# Editing a nanobody against a DUF4176 protein

The nanobody covered a surface built around a strand and the loop following it, where isoleucines and phenylalanines lay among charged residues and accessible backbone groups, with helices at the margins. The target was a DUF4176 domain-containing protein from Eubacteriales.

Target sequence: MVMNKKIEQLLPIGTVVRIKGAKKRIMIHGIMIKIGDTNYDYAGVLYPEGLLGTESQIAFQAEDIDKIDFIGFIDAERQAFIAEQVIKQESEESNE

Starting nanobody: EVQLVESGGGLVQAGGSLRLSCVASGITSSDDVLAWYRQPPGNERDWVATIQLENLQYADSVKGRFTVSRDNAKNTLYLQMNSLEPEDTATYYCWDWDHRIWGQGTLVTVSS

Modelled complex:
């Protein structure tokens, strides 16, 4: 059975995106974020300002992204992390 | 609506070369982020390469052997695969990060 494959489709942190309806660009600095009862694909900060205060962070979904201005760094370490998360999700769904 | 169609796969002996193509139809931009992934038989889909303008990134397992490139006039993404090894056997997919769409895949089989 093909499980949710969203994890392998997540953008790397450091990616700069444009969000639907927003004028400022966002740099992704977090993935797989839970806020309260809601899971978000991403968290980010305004580009180029960055984290200016605790309230400058924005959570959003992959579907909210309108354009990718710069894709972040991808290397073996990042890919290993993503693969581990996919295996973990598949293991949890298969065992129970 | 964007659609991606891969081609160029086939059977090749170890040490050989193939060039894969991925033709996009629909409205695209020259700075869209495009990628190649591959899925070996019975295994998870693995990242191979990503291209955005002059920003090229490769998986360690293919560096020096594979080259990703793009022809904007033809709306086509390429993967030049040289020095192929049996472990390169997989179905190769193109992926559009901007439109979040996969192609159908093209099979590459590398025999020893």
């Amino acid at each position: 059975m093909v499980m949710n494959k969203k994890i392998e489709q997540l953008l790397p942190i450091g990616t700069v995106v444009r969000i639907k309806g927003a004028k400022k660009r966002i740099m992704i600095h977090g993935i797989m974020i839970k806020i309260g009862d809601t899971n978000y694909d991403y968290a980010g900060v305004l580009y180029p300002e960055g984290l200016l205060g605790t309230e400058s962070q924005i959570a959003f979904q992959a579907e909210d992204i309108d354009k990718i201005d710069f894709i972040g760094f991808i290397d073996a370490e990042r890919q290993a992390f993503i693969a581990e998360q996919v295996i973990k999700q598949e293991s949890e769904e298969s065992n129970e | 609506e964007v659609q991606l169609v891969e081609s160029g796969g086939g059977l090749v002996q170890a040490g050989g070369s193939l060039r894969l193509s991925c033709v996009a139809s629909g409205i695209t931009s020259s700075d869209d982020v495009l990628a190649w992934y591959r899925q070996p038989p019975g295994n998870e889909r693995d990242w191979v390469a990503t291209i955005q303008l002059e920003n090229l990134q490769y998986a360690d397992s293919v560096k020096g052997r594979f080259t990703v490139s793009r022809d904007n006039a033809k709306n086509t993404l390429y993967l030049q695969m040289n020095s192929l090894e049996p472990e390169d056997t997989a179905t190769y997919y193109c992926w559009d990060w901007d439109h979040r769409i996969w192609g159908q895949g093209t099979l590459v089989t590398v025999s020893s």

Structures and binding effects alike were computed, so they are plausible estimates rather than measurements. Numbering is sequential along each chain and follows no antibody scheme. Each round began from the baseline, the best design up to that point.

## Round 1: N55R

Binder N55, in CDR2, only grazed target F70 and I71. With arginine there, the nanobody was predicted to bind better and became the baseline. R55 lay against target F70, probably because its longer side chain could reach along the aromatic ring.

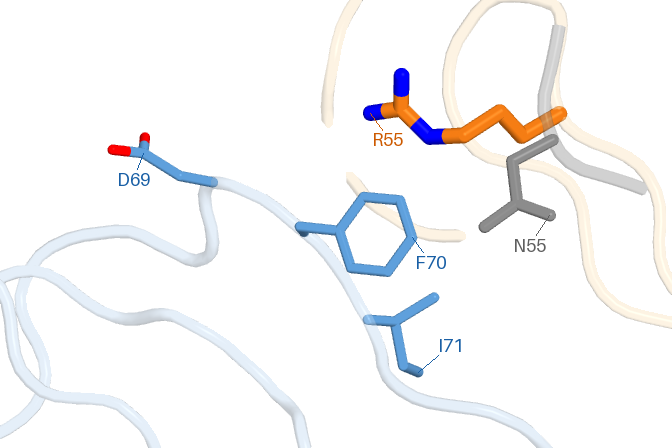
N55R, with the old side chain in gray, the new one in orange and target D69, F70 and I71 in blue. The close-ups each come from a single predicted structure, whose polar contacts are dashed; some don't hold up in repeat predictions, and the text doesn't count them.

## Round 2: D31P and D98T

Binder D31 in CDR1 and D98 in CDR3 both formed salt bridges with target K67, and D98 also rested on I68. The double variant was a poorer predicted binder. P31 had no lasting contact and T98 only brushed target I68. Losing both bridges may have outweighed the packing and backbone hydrogen bond that binder D32 gained with I68.

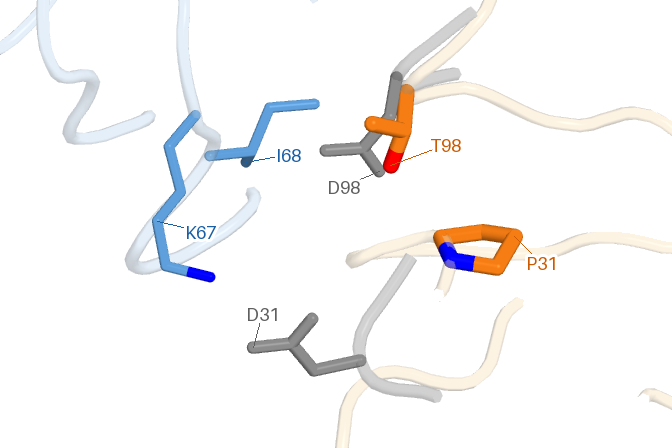
D98T and D31P beside target K67 and I68.

## Round 3: L53N and Q57M

In CDR2, L53 had no consistent target contact, while Q57 hydrogen-bonded to the backbone of target G72 and I74. Together the edits were expected to enhance affinity, and both were kept.

N53 remained unengaged, but M57 settled against target F73 and I74, suggesting that a flexible nonpolar chain suited this loop. Binder R55 and D98 gained hydrogen bonds to the backbone of target I71 and I68 respectively, while binder D31 lost its salt bridge. Neither edit was tested alone.

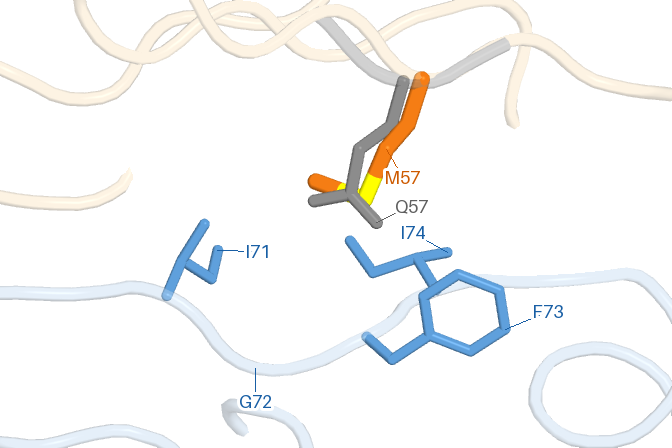
Q57M beside target G72, F73 and I74.

## Round 4: W97I

W97 in CDR3 spanned target Q9, L10, L11 and I71. Isoleucine was predicted to destabilize the complex greatly. It merely skimmed target L11 and I68, and binder R100 lost its packing on target A62. Hydrophobicity alone seemed insufficient: the broad indole ring was probably needed to reach both target segments.

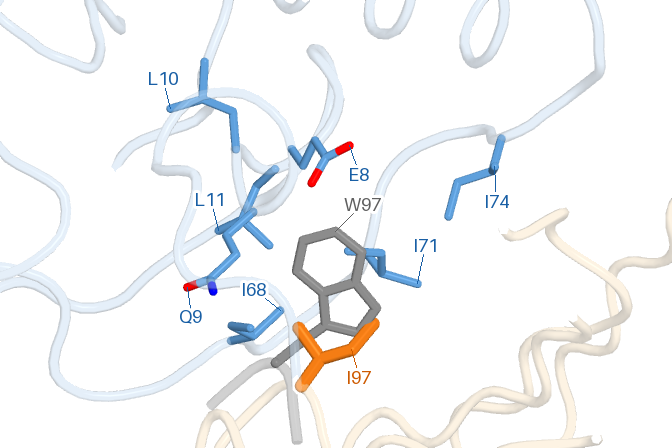
W97I among target Q9, L10, L11, I68 and I71.

## Round 5: D32M and D98Y

Both binder aspartates paired with target K67, and D98 also packed against I68 and hydrogen-bonded to its backbone. The variant was predicted to bind worse.

M32 found no steady partner. Y98 contacted target I68, F70 and I71 and bonded to the I71 backbone, but the nanobody shifted, separating binder V33 from target I68 and binder W47 from target I74. Accommodating the large ring may have cost these existing contacts.

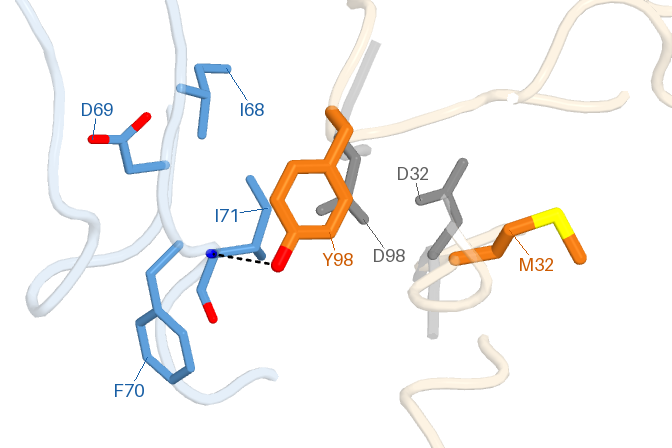
D98Y and D32M near target I68, F70 and I71, with the old binder laid onto the new pose.

## Round 6: R100K

R100 in CDR3 leaned on target A62. Changing it to lysine was expected to reduce affinity. K100 hardly reached A62, so positive charge alone apparently could not replace arginine's length and flat guanidinium group. Binder E44 also traded one like-charged neighbor, target E90, for another, E8.

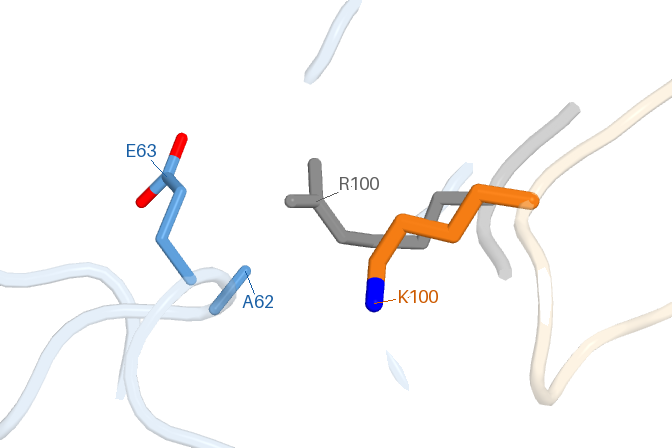
R100K beside target A62 and E63.

## Round 7: R55N

Binder R55, which now lay on target F70 and hydrogen-bonded to the I71 backbone, was returned to asparagine. The result was a far poorer predicted binder. N55 kept only a glancing contact with F70. The loss exceeded the gain in round 1, perhaps because arginine had since acquired the backbone bond.

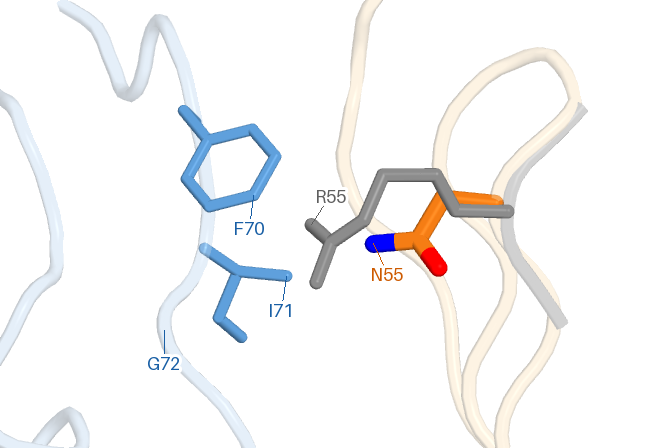
R55N beside target F70, I71 and G72.

## Round 8: L56T and D98L

L56 in CDR2 had no regular target partner. Binder D98 held its salt bridge to target K67, along with packing and a backbone hydrogen bond at I68. The pair of edits was predicted to stabilize the complex and entered the baseline.

T56 stayed out of contact, while L98 stretched along target I65, D66, K67 and I68. Binder W97 exchanged target Q9 for I74, binder D32 lost its salt bridge, and binder E44 no longer sat near target E90. Wider nonpolar packing plausibly repaid the lost polar contacts, though T56 may have contributed.

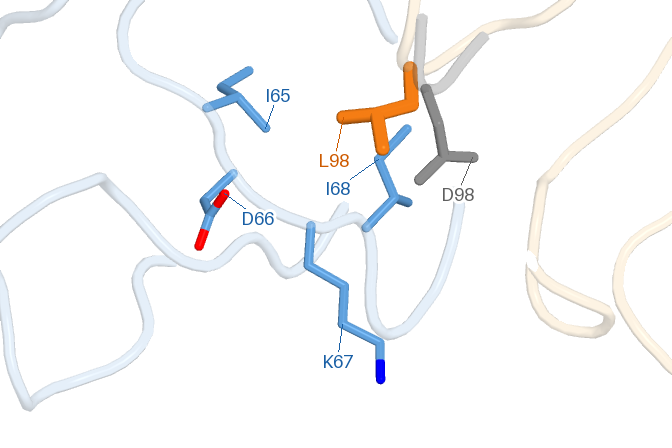
D98L along target I65, D66, K67 and I68.

## Round 9: V33R and T50L

V33 in CDR1 touched target I68 and I71, and T50 in CDR2 also met I71. This variant was predicted to bind far worse. It could not be placed reliably on the target, leaving its contacts unknown. A long, charged side chain facing two isoleucines was one likely difficulty.

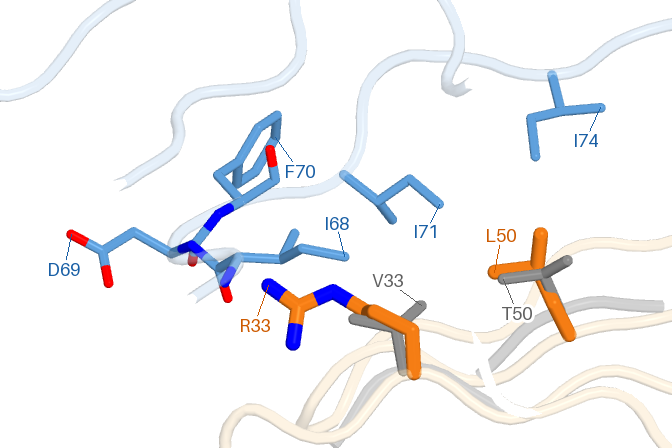
V33R and T50L near target I68 and I71, with the variant laid onto the earlier design's pose.

## Round 10: T50W and W97M

Binder T50 sat against target I71, and binder W97 against target L11, I71 and I74. The edits were expected to reduce affinity sharply, and no trustworthy pose emerged. Crowding at position 50, loss of the ring at 97, or both could have been responsible.

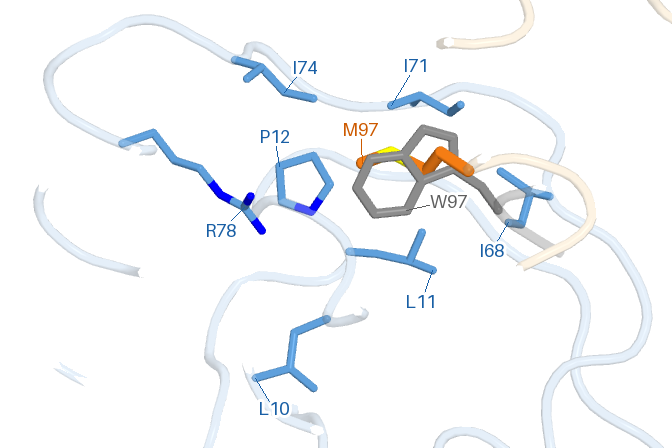
W97M among target L11, I68, I71 and I74.

## Round 11: M57Y

Binder M57 covered target F73 and I74. Tyrosine gave a poorer predicted binder, although it contacted the same pair. Binder T50 and Q52 both lost packing on target I71, and Q52 lost its bond to the target D69 backbone. The rigid ring probably disturbed neighbors that flexible methionine had accommodated.

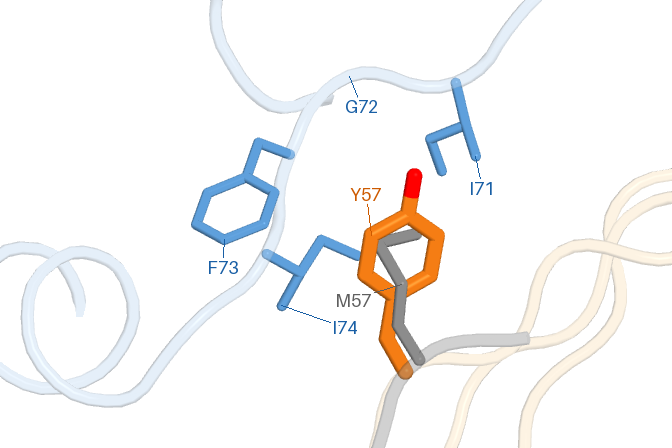
M57Y beside target I71, F73 and I74.

## Round 12: T50A and Q52S

Q52 in CDR2 hydrogen-bonded to the backbone of target I68, D69 and I71 and packed against F70 and I71. Binder T50 also touched I71. Shortening both was predicted to destabilize the complex severely. A50 lost steady contact and S52 scarcely met target I71, presumably because neither reached far enough. Binder M57 also exchanged target F73 for I71.

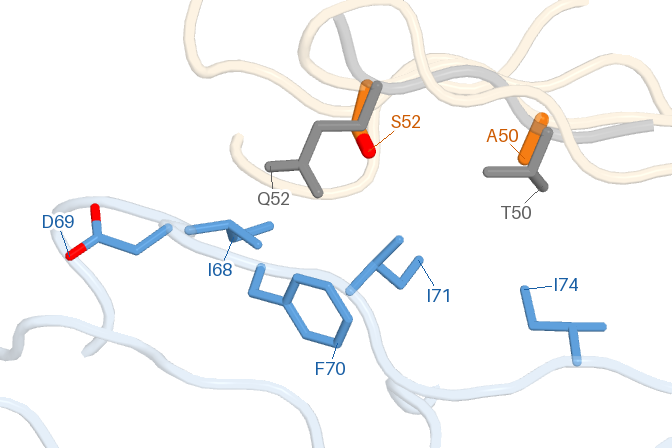
Q52S and T50A facing target I68, D69, F70 and I71.

## Round 13: R55M and W95L

Binder R55 engaged target F70 and the I71 backbone, while W95 in CDR3 rested on target Q9. The edited nanobody was predicted to bind much worse. M55 preserved the F70 packing without the hydrogen bond, and L95 only grazed Q9. Either loss could have mattered, and a new salt bridge from binder R45 to target E8 did not compensate.

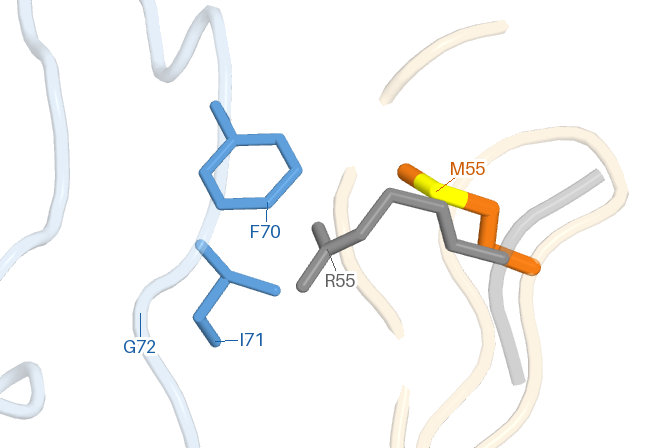
R55M beside target F70, I71 and G72.

## Round 14: V33I and L98P

Binder V33 contacted target I68 and I71, and binder L98 ran along target I65 through I68. These substitutions were expected to reduce affinity greatly. No dependable binding arrangement was found. Proline may have distorted CDR3, or the larger isoleucine may have crowded the interface.

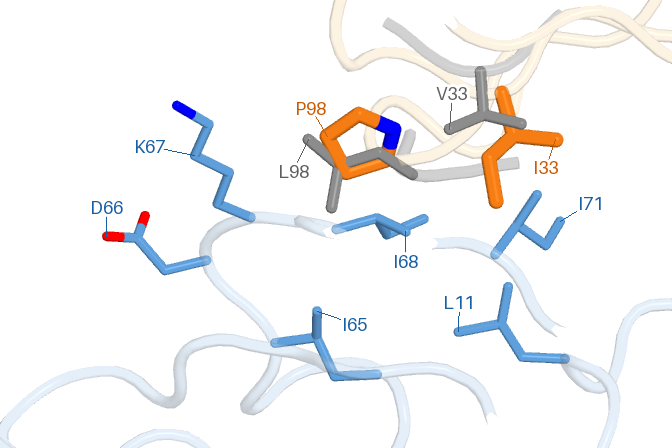
L98P and V33I near target I65 through I68 and I71, with the variant laid onto the earlier design's pose.

## Round 15: Q52L and W97N

Binder Q52 bonded to the backbone of target I68, D69 and I71, while binder W97 covered target L11, I71 and I74. Replacing both produced a much poorer predicted binder, with an uncertain pose. The chemistry was probably mismatched at both sites, since leucine's side chain cannot hydrogen-bond and asparagine offers little nonpolar surface.

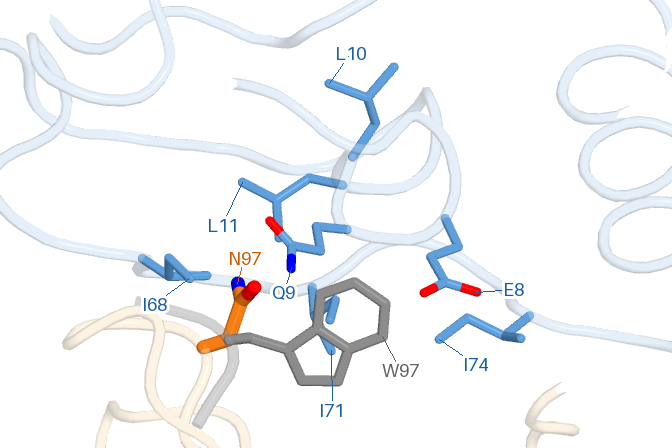
W97N near target L11, I71 and I74, with the variant laid onto the earlier design's pose.

## Round 16: R55Q and L98N

Binder R55 held target F70 and I71, and binder L98 lined target I65 through I68. The two amides were predicted to destabilize the complex strongly. The nanobody moved, leaving Q55 faintly touching target F73 and N98 brushing target I68 and I71. Binder V33, W47 and T50 lost packing too, suggesting that one or both replaced residues had helped fix the orientation.

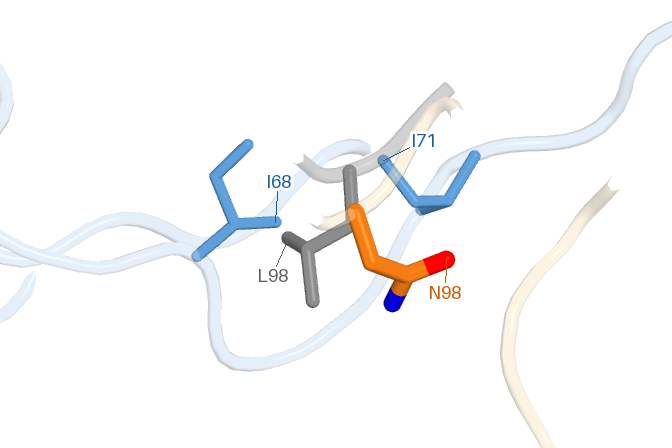
L98N near target I68 and I71, with the old binder laid onto the new pose.

## Round 17: Q52F

Binder Q52 combined its backbone hydrogen bonds with packing on target F70 and I71. With phenylalanine, the design was predicted to bind worse. F52 lay against target D69 and F70, while binder T50 lost target I71. Ring packing apparently made up for only part of what the amide had supplied.

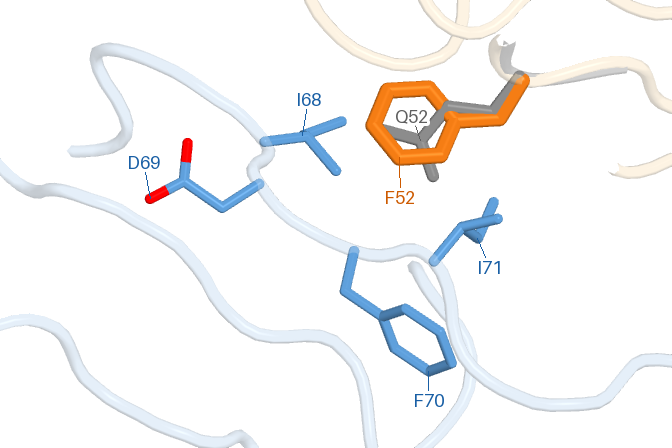
Q52F beside target I68, D69, F70 and I71.

## Round 18: R55Y and R100K

Binder R55 contacted target F70 and the I71 backbone. Binder R100 touched target A62 and by now formed a salt bridge with E63. Exchanging both arginines was expected to reduce affinity steeply. Y55 made no sustained contact, and K100 just skimmed target Q9 and Y42. R100K alone had cost less on an earlier baseline, so R55Y probably added to the loss.

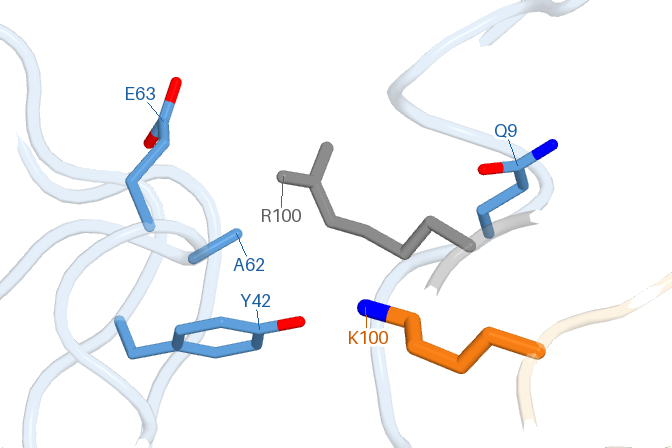
R100K with target Q9, Y42, A62 and E63.

## Round 19: T50K and R100L

Binder T50 adjoined target I71, and binder R100 engaged target A62 and E63. The variant was a far poorer predicted binder and had no reliable placement. Burying lysine beside an isoleucine and removing the salt bridge were both plausible causes.

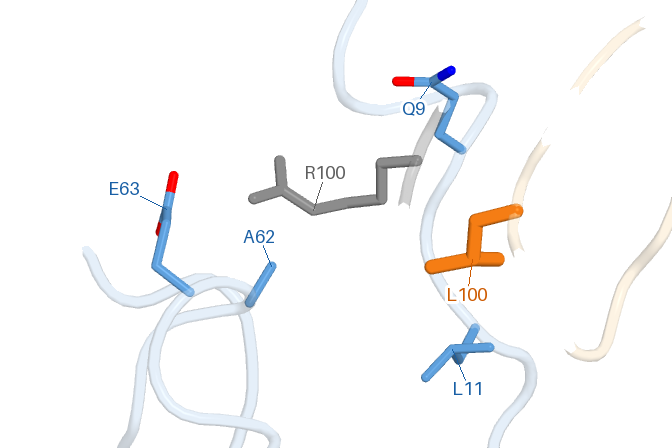
R100L near target A62 and E63, with the variant laid onto the earlier design's pose.

## The final design

The best design was the baseline from round 8, carrying L53N, N55R, L56T, Q57M and D98L. It was predicted to bind far better than the starting nanobody, and its interface was modelled with confidence.

Final nanobody: EVQLVESGGGLVQAGGSLRLSCVASGITSSDDVLAWYRQPPGNERDWVATIQNERTMYADSVKGRFTVSRDNAKNTLYLQMNSLEPEDTATYYCWDWLHRIWGQGTLVTVSS

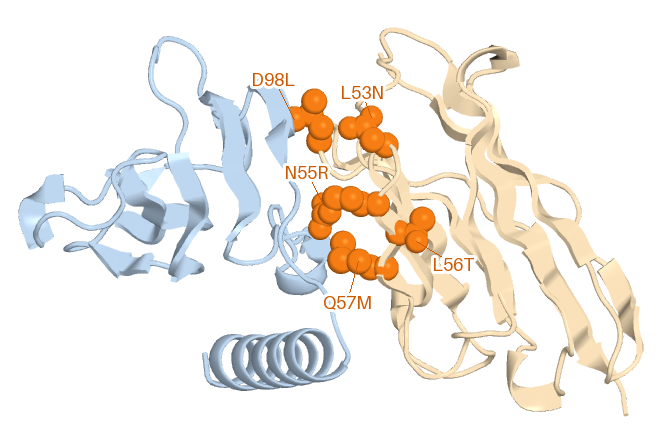
The whole final complex, with the target in pale blue, the binder in pale orange and side chains that differ from the start as orange spheres.

## What this target wants from a binder

The predictions favored nonpolar cover over target I68, F70, I71 and I74, combined with hydrogen bonds to the neighboring backbone. On the binder, glutamine at 52 supplied backbone bonds, and arginine at 55 added both bonding and packing. Tryptophan at 97 joined this patch to target L11, while arginine at 100 reached target A62 and E63.

Methionine at 57 and leucine at 98 suited the ends of the patch, although each arrived with a second edit. Salt bridges to target K67 appeared dispensable once leucine packed there. Binder V33, W47, T50 and W95 completed the interface, but none was edited alone.

The predictions argued against shrinking W97, replacing either arginine, or putting aromatic rings at 52 or 57. On the weaker evidence of paired edits, they also favored keeping compact valine and threonine at 33 and 50, and avoiding proline, tyrosine or short polar side chains at 98.